The starting design is a 72-residue minibinder with four helices, modelled against a TerB family tellurite resistance protein from Campylobacteraceae. Every structure and binding outcome described here is a computational prediction, and none comes from an experiment.

Target sequence: MGIRVKFLSFFRELFLYHSSSLEFRAKIYAAILLPKGQISDKDYKILKELADEIYPKQPLRADLLVSITKEYVFRVNTYKEYTLDRLLKDIDYDLKHNKKFIQKINFQRLRCLINADSKGYALVQQRVYEFLLKEVEIYS

Starting binder sequence: MTFNEHLLSFAKDNLTKKDYKKFLSRLEDVNKATSEKAEEKAAKEARKVFRKAMKKGKENGTLDAFLEPFRD

Structure prediction before any mutation:
Amino acid sequence: MGIRVKFLSFFRELFLYHSSSLEFRAKIYAAILLPKGQISDKDYKILKELADEIYPKQPLRADLLVSITKEYVFRVNTYKEYTLDRLLKDIDYDLKHNKKFIQKINFQRLRCLINADSKGYALVQQRVYEFLLKEVEIYS
Amino acid sequence: MTFNEHLLSFAKDNLTKKDYKKFLSRLEDVNKATSEKAEEKAAKEARKVFRKAMKKGKENGTLDAFLEPFRD
Repeated sequence: MGIRVKFLSFFRELFLYHSSSLEFRAKIYAAILLPKGQISDKDYKILKELADEIYPKQPLRADLLVSITKEYVFRVNTYKEYTLDRLLKDIDYDLKHNKKFIQKINFQRLRCLINADSKGYALVQQRVYEFLLKEVEIYS
Repeated sequence: MTFNEHLLSFAKDNLTKKDYKKFLSRLEDVNKATSEKAEEKAAKEARKVFRKAMKKGKENGTLDAFLEPFRD
């Protein structure tokens, strides 16, 4: 059995000033991926490529972004009290209280995570995508 | 190298053998959590042990190296 560091609670306490935009990005990616039901290794490979684009030459930071995204996915899939709706509410709160986060959403690249071959999952992913577009319009 | 490996390496180098085993045990308690409340409680205990590593790392200069990849 491997030991995993559960990162959300641990990271916030230890690294308060380093990660606010990174955690925000993780919430965005988790929100887009969660409607798929079964998030594949291919999806996380695409996410890793996006993370490396965001943090060029910073492999630990890119790895951390992917890890925190997985932790949000885990929490929504595992904890009764942490739903996709709550995650979206947390994103709204972040945008309301730090409008510079608008600049951290790359909508064109985000579309790479929407499953084109879905049996309806892409429709729900598209609805989350459109929610984010409206959020940016509201707080712009 | 993963963030988990980076974190565990720092903890191993900056905790006694006994405290490192305790840290790993507290992290396993986090992994076993079945609710947000249980997860936070277990994480708080893991952080208490990790703060010893941070204190040691500040004294011996390794804390700055540990944090450097995350500085803007």

Binder residues are identified by position, while a letter joined to a number, such as F10, always denotes a target residue. Nonpolar side chains from all four binder helices cover a hydrophobic surface formed by I3, V5, F7, F10, L14 and F15. Both ends of the binder lie against the target helix bearing L60, R61, D63 and L64. Binder helix 3 adds salt bridges, from E at position 36 to R86, E at position 39 to K6, and R at position 51 to E13. This design is the first reference, and any design predicted to bind better takes its place.

Substituting L to I at position 27 likely leaves complex formation about the same. In binder helix 2, leucine rests against I3, and isoleucine reaches V5 as well. The extra contact brings no evident benefit, so leucine stays.

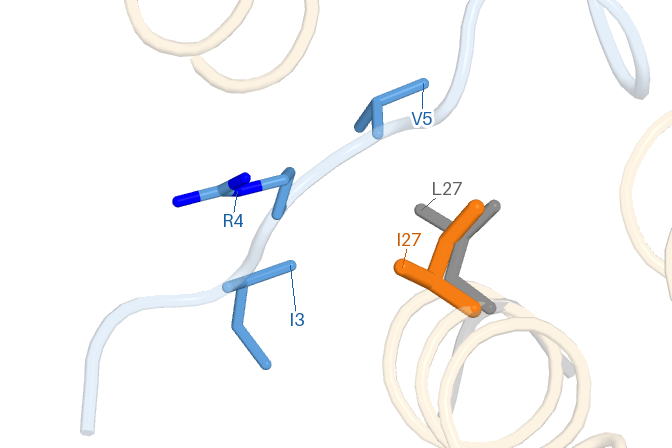
L to I at position 27 beside I3, R4 and V5, with the old side chain gray, the new one orange and target residues blue. Only one of the repeated predictions is pictured each time, with dashes for its possible hydrogen bonds; some don't hold up in repeat predictions, and the text doesn't count them.

The predicted effect of L to A at position 27 is an improvement in binding. Alanine gives up the contact with I3 and meets F10 instead. A shorter side chain may let the helix settle differently, although the contacts do not establish this. The design becomes the reference.

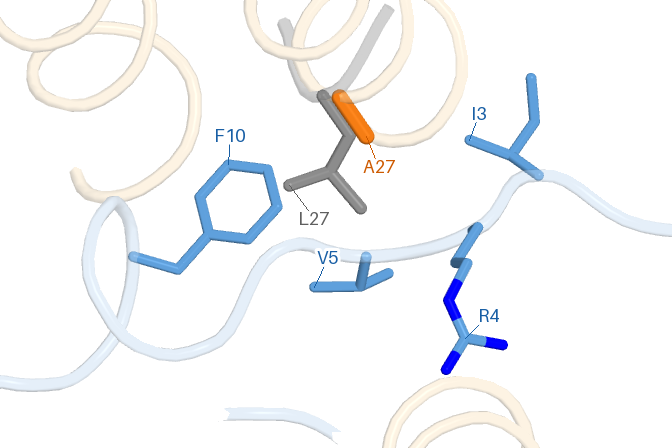
L to A at position 27, with I3, R4, V5 and F10.

If T to Y at position 2, L to M at position 24 and A to Y at position 27 are applied together, predicted binding falls sharply. The first tyrosine lies against P59 and L60, and methionine keeps the contact with I3. The second tyrosine spans I3, V5 and F10 and hydrogen bonds to the K6 backbone. Meanwhile, positions 4 and 8 in binder helix 1 lose contacts with the R4 and V5 segment. A bulky ring may displace this target loop, but no single substitution can be blamed. None is kept.

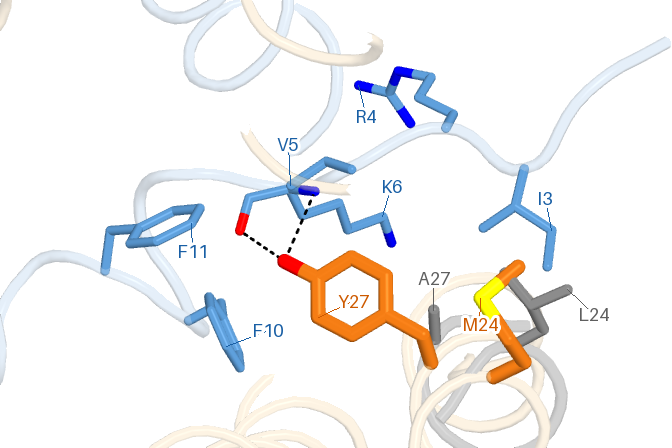
A to Y at position 27 and L to M at position 24, with I3, V5, K6 and F10.

Relative to the reference, L to P at position 7 with R to G at position 51 gives a poorer predicted binder. Proline retains leucine's contacts with V5 and F11 and adds F7, while glycine forfeits the salt bridge to E13. Both new residues also tend to destabilize helices, so the cost could lie in the fold as well as the lost charge pair. The reference stands.

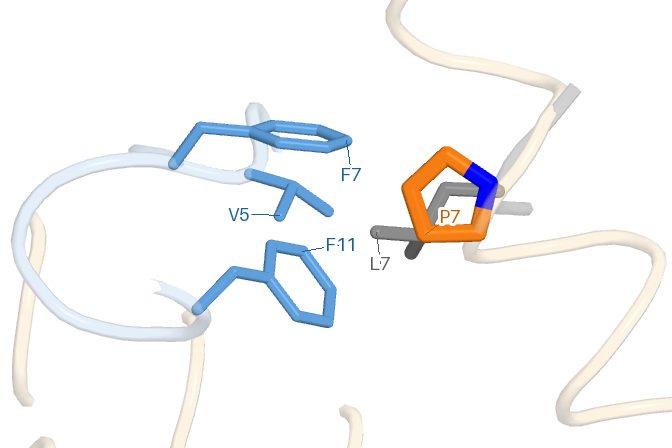
L to P at position 7, with V5, F7 and F11.

Combining F to Y at position 23, A to S at position 27 and E to I at position 28 weakens computed affinity. Tyrosine engages V5 more fully, and isoleucine touches I3 as glutamate did, but serine loses alanine's contact with F10. Other binder contacts with V5, F11 and F15 also disappear. New hydroxyl groups may suit this nonpolar surface poorly, and the set is dropped.

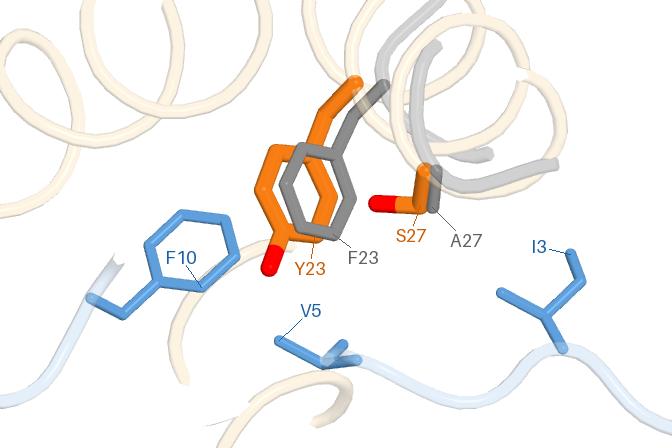
A to S at position 27 and F to Y at position 23, with I3, V5 and F10.

The next design carries T to A at position 2, E to V at position 36 and R to N at position 71, and its predicted binding is far weaker than that of the reference. Position 2 remains marginal, and asparagine adds a hydrogen bond to H18. Valine preserves the backbone hydrogen bond to E81 but loses the contact with Y82 and the salt bridge to R86. That missing charge pair is a plausible cause, though it is not isolated. The design is set aside.

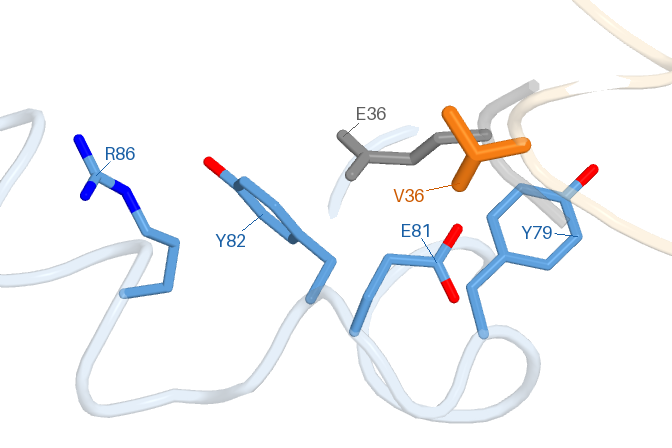
E to V at position 36, with Y79, E81, Y82 and R86.

Pairing M to E at position 1 with A to L at position 27 likely disfavors complex formation. Glutamate lies against L60 as methionine did, placing a charge beside a nonpolar side chain. Leucine reaches both I3 and F10, but position 4 loses its hydrogen bond to the I3 backbone and its contact with R4. Either substitution could be responsible, and neither is retained.

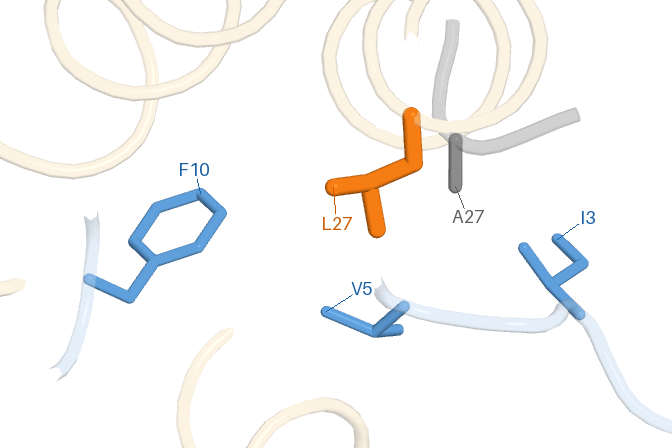
A to L at position 27, with I3, V5 and F10.

The joint effect of F to Y at position 23, S to T at position 35 and E to V at position 36 is a reduction in modelled binding. Tyrosine finds no lasting partner, and threonine, like serine, only grazes Y79 and E81. Valine keeps the Y82 contact this time but again cannot pair with R86. Two losses sharing this substitution suggest that the acid is useful, despite the like charge of E81 nearby. The reference is unchanged.

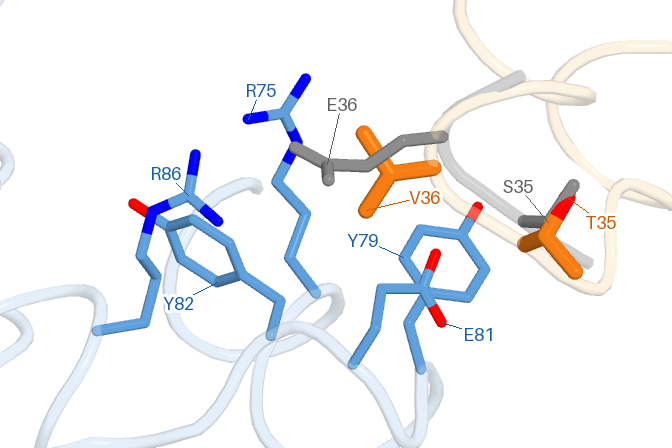
E to V at position 36 and S to T at position 35, with Y79, E81, Y82 and R86.

With F to I at position 70, binding is expected to rise. In the binder's C-terminal loop, isoleucine keeps the contacts with F15 and L64, although a backbone hydrogen bond to R61 is lost. Elsewhere, F at position 23 comes against F10. The smaller, branched side chain may fit this hydrophobic patch more comfortably than a ring. It is carried forward.

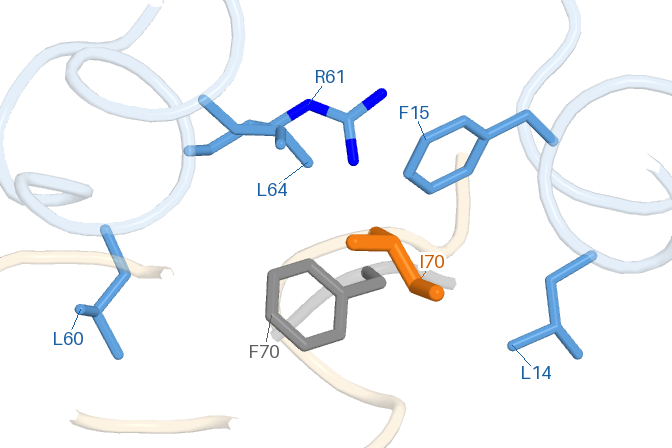
F to I at position 70, with F15, R61 and L64.

Against this reference, S to N at position 9, K to Q at position 21 and L to W at position 67 make a better predicted binder. Positions 9 and 21 have no stable target contact before or after. In helix 4, leucine has none in the reference either, whereas tryptophan reaches F15, and I at position 70 gains contact with R61. The larger aromatic surface is a tempting explanation, but the gain belongs to the group. All three substitutions enter the reference.

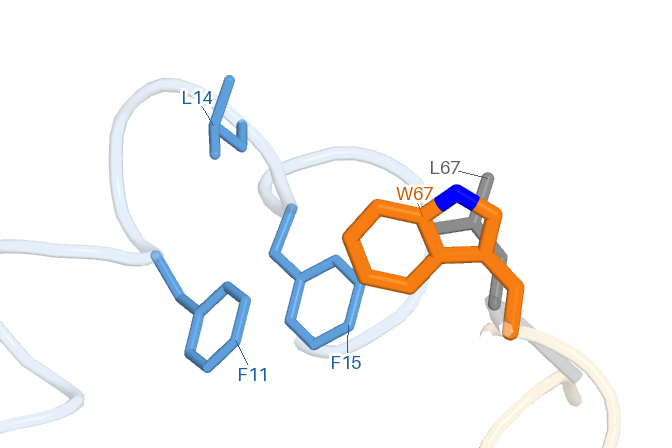
L to W at position 67, with F11, L14 and F15.

Substituting S to P at position 35 lowers predicted affinity. Both residues merely brush Y79, so the contacts do not explain the result. Proline may constrain the loop leading into binder helix 3, and serine is retained.

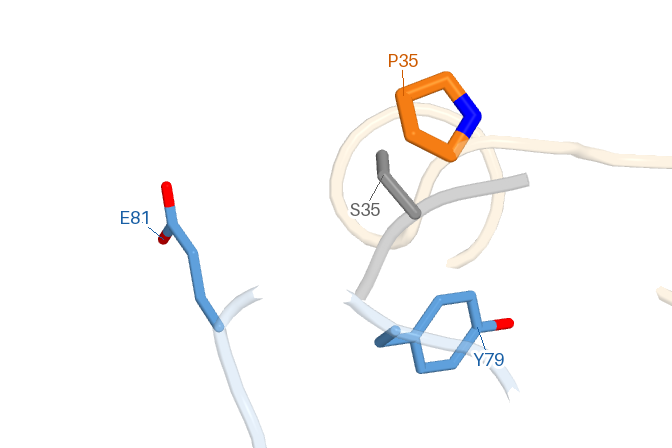
S to P at position 35, with Y79 and E81.

For the design with A to E at position 33 and E to D at position 39, computed binding is weaker than that of the reference. Position 33 stays at the fringe of the interface. Glutamate at position 39 bridges to both K6 and R75 and hydrogen bonds to S9 and Y79. Aspartate keeps these bonds except the one to R75, perhaps because it is one methylene group too short. Neither substitution is adopted.

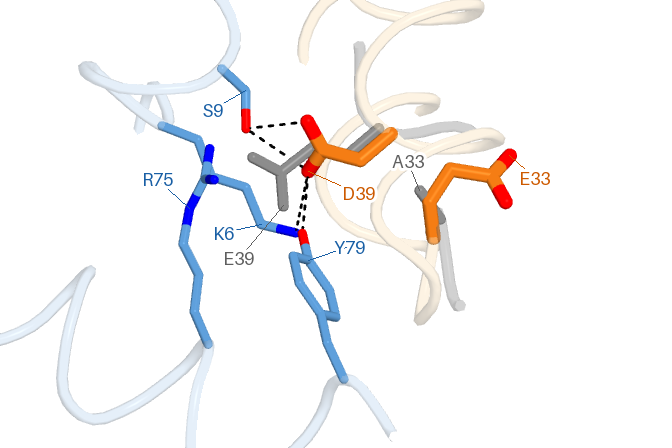
E to D at position 39 and A to E at position 33, with K6, S9, R75 and Y79.

Together, K to R at position 37, E to N at position 39 and D to I at position 72 likely disfavor complex formation strongly. Position 37 stays clear of the target. Asparagine preserves the hydrogen bonds to S9 and Y79 but loses the salt bridges to K6 and R75, and isoleucine loses the one to R61. The rejected design suggests that these basic target residues need acidic partners.

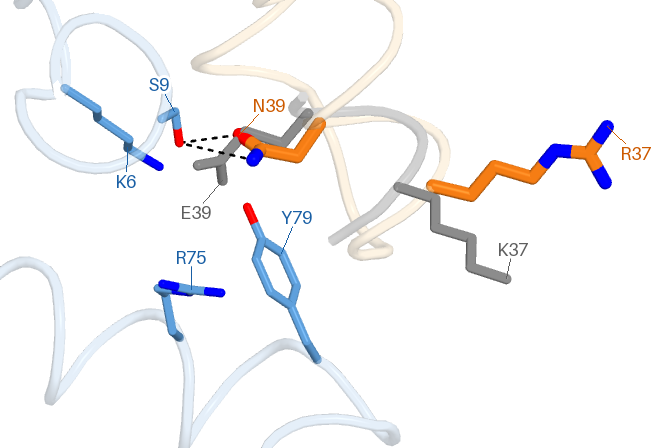
E to N at position 39 and K to R at position 37, with K6, S9, R75 and Y79.

The predicted effect of A to L at position 27, now made alone, is roughly neutral. Alanine only skims I3 and V5 in this reference, and leucine contacts both more fully. Alanine stays, but its earlier advantage appears to depend on the surrounding sequence and is no general rule about size.

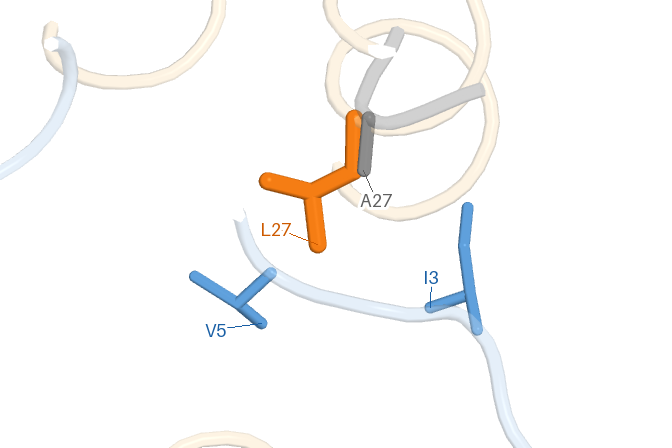
A to L at position 27, with I3 and V5.

If H to V at position 6 and L to M at position 7 are introduced into helix 1, modelled binding goes down. Valine keeps histidine's contact with L60. Methionine retains F10 and F11 but exchanges F7 for V5. Position 4 also loses F7, and position 47 loses its salt bridge to E13. These shifts may reflect a less favorable seating of the binder, and the pair is discarded.

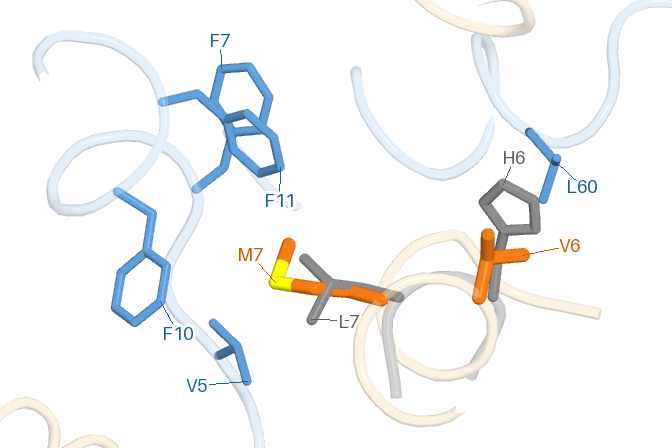
L to M at position 7 and H to V at position 6, with V5, F7, F10, F11 and L60.

Compared with the reference, V to I at position 30 with S to D at position 35 yields a poorer predicted binder. Isoleucine lies against K6 as valine does, and aspartate, like serine, hardly meets Y79. The contacts offer no clear reason for the decline. The reference is kept.

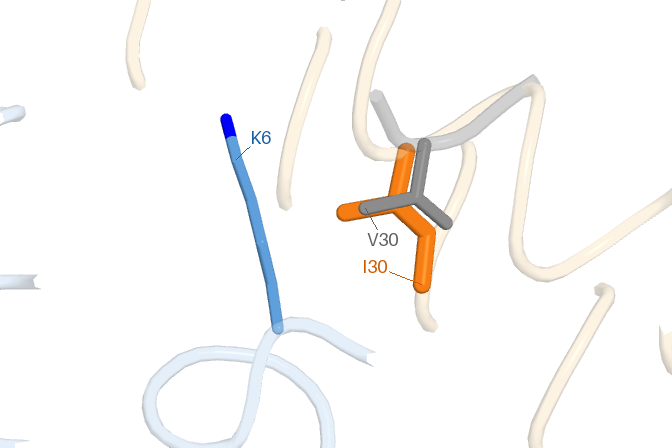
V to I at position 30, with K6.

Substituting W to I at position 67 leaves computed affinity about where it was. Isoleucine contacts Y17 in place of F15, and position 70 no longer rests against R61. Tryptophan is retained, but its ring is apparently dispensable, which cautions against crediting the earlier gain to aromatic contact with F15.

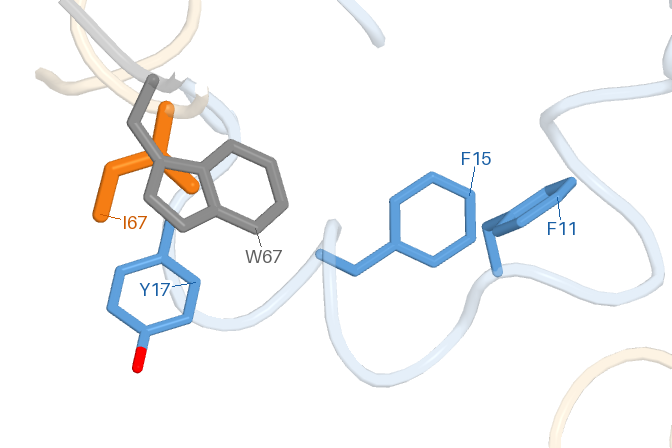
W to I at position 67, with F11, F15 and Y17.

The design with T to N at position 2 and E to K at position 45 is predicted to bind more strongly than the reference. Asparagine touches D63 more lightly than threonine does, and position 45 in helix 3 has no stable target contact in either form. Position 71 gains a backbone hydrogen bond to Q58, while position 1 leaves L60. The binder's ends may settle better, but the contacts do not reveal which substitution helps. Both are kept.

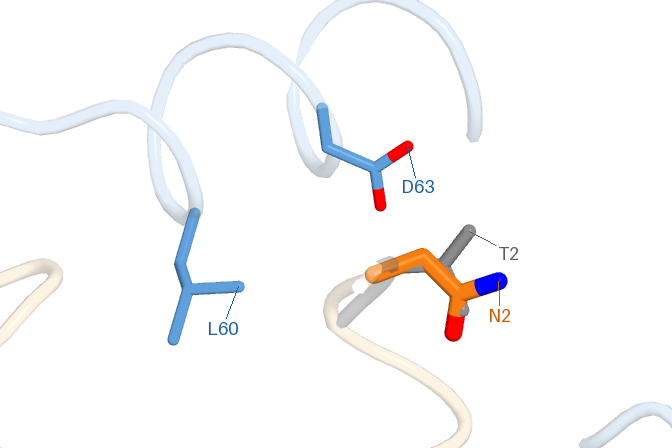
T to N at position 2, with L60 and D63.

This design is the best overall, with predicted binding far better than that of the start. It carries N at positions 2 and 9, Q at position 21, A at position 27, K at position 45, W at position 67 and I at position 70.

Final binder sequence: MNFNEHLLNFAKDNLTKKDYQKFLSRAEDVNKATSEKAEEKAAKKARKVFRKAMKKGKENGTLDAFWEPIRD

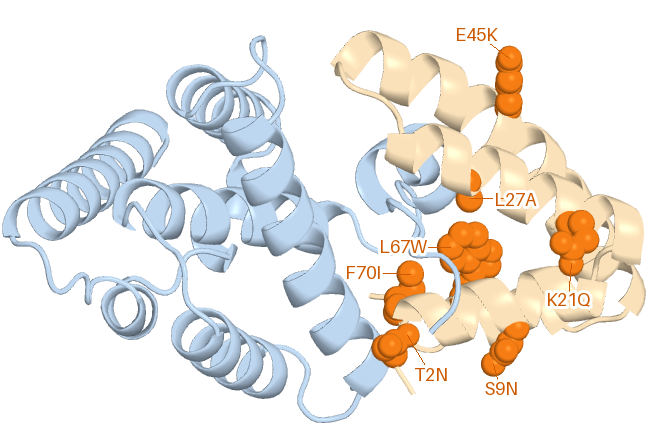
The whole final complex, with the target pale blue, the binder pale orange and side chains that differ from the start as orange spheres.

The predictions favor a binder that covers this target's hydrophobic surface with well-fitted nonpolar side chains. F at positions 3 and 23, L at position 7 and M at position 54 supply much of that cover. At position 70, against F15 and L64, I is preferred to F, while position 67 accepts either W or I. Position 27 is best kept aliphatic, with A matching or beating L according to context. Nearby, N at positions 4 and 31 hydrogen bonds to the backbone of the target's N-terminal loop.

Around this surface, the predictions favor complementary charges: E at position 36 for R75 and R86, E at position 39 for K6 and R75, D at position 72 for R61, and R at positions 47 and 51 for E13. They argue directly against proline at position 35. With less certainty, because the substitutions come in groups, they also argue against removing or shortening the interface acids, placing proline or glycine within the contacting helices, and putting hydroxyl-bearing side chains at positions 23 and 27.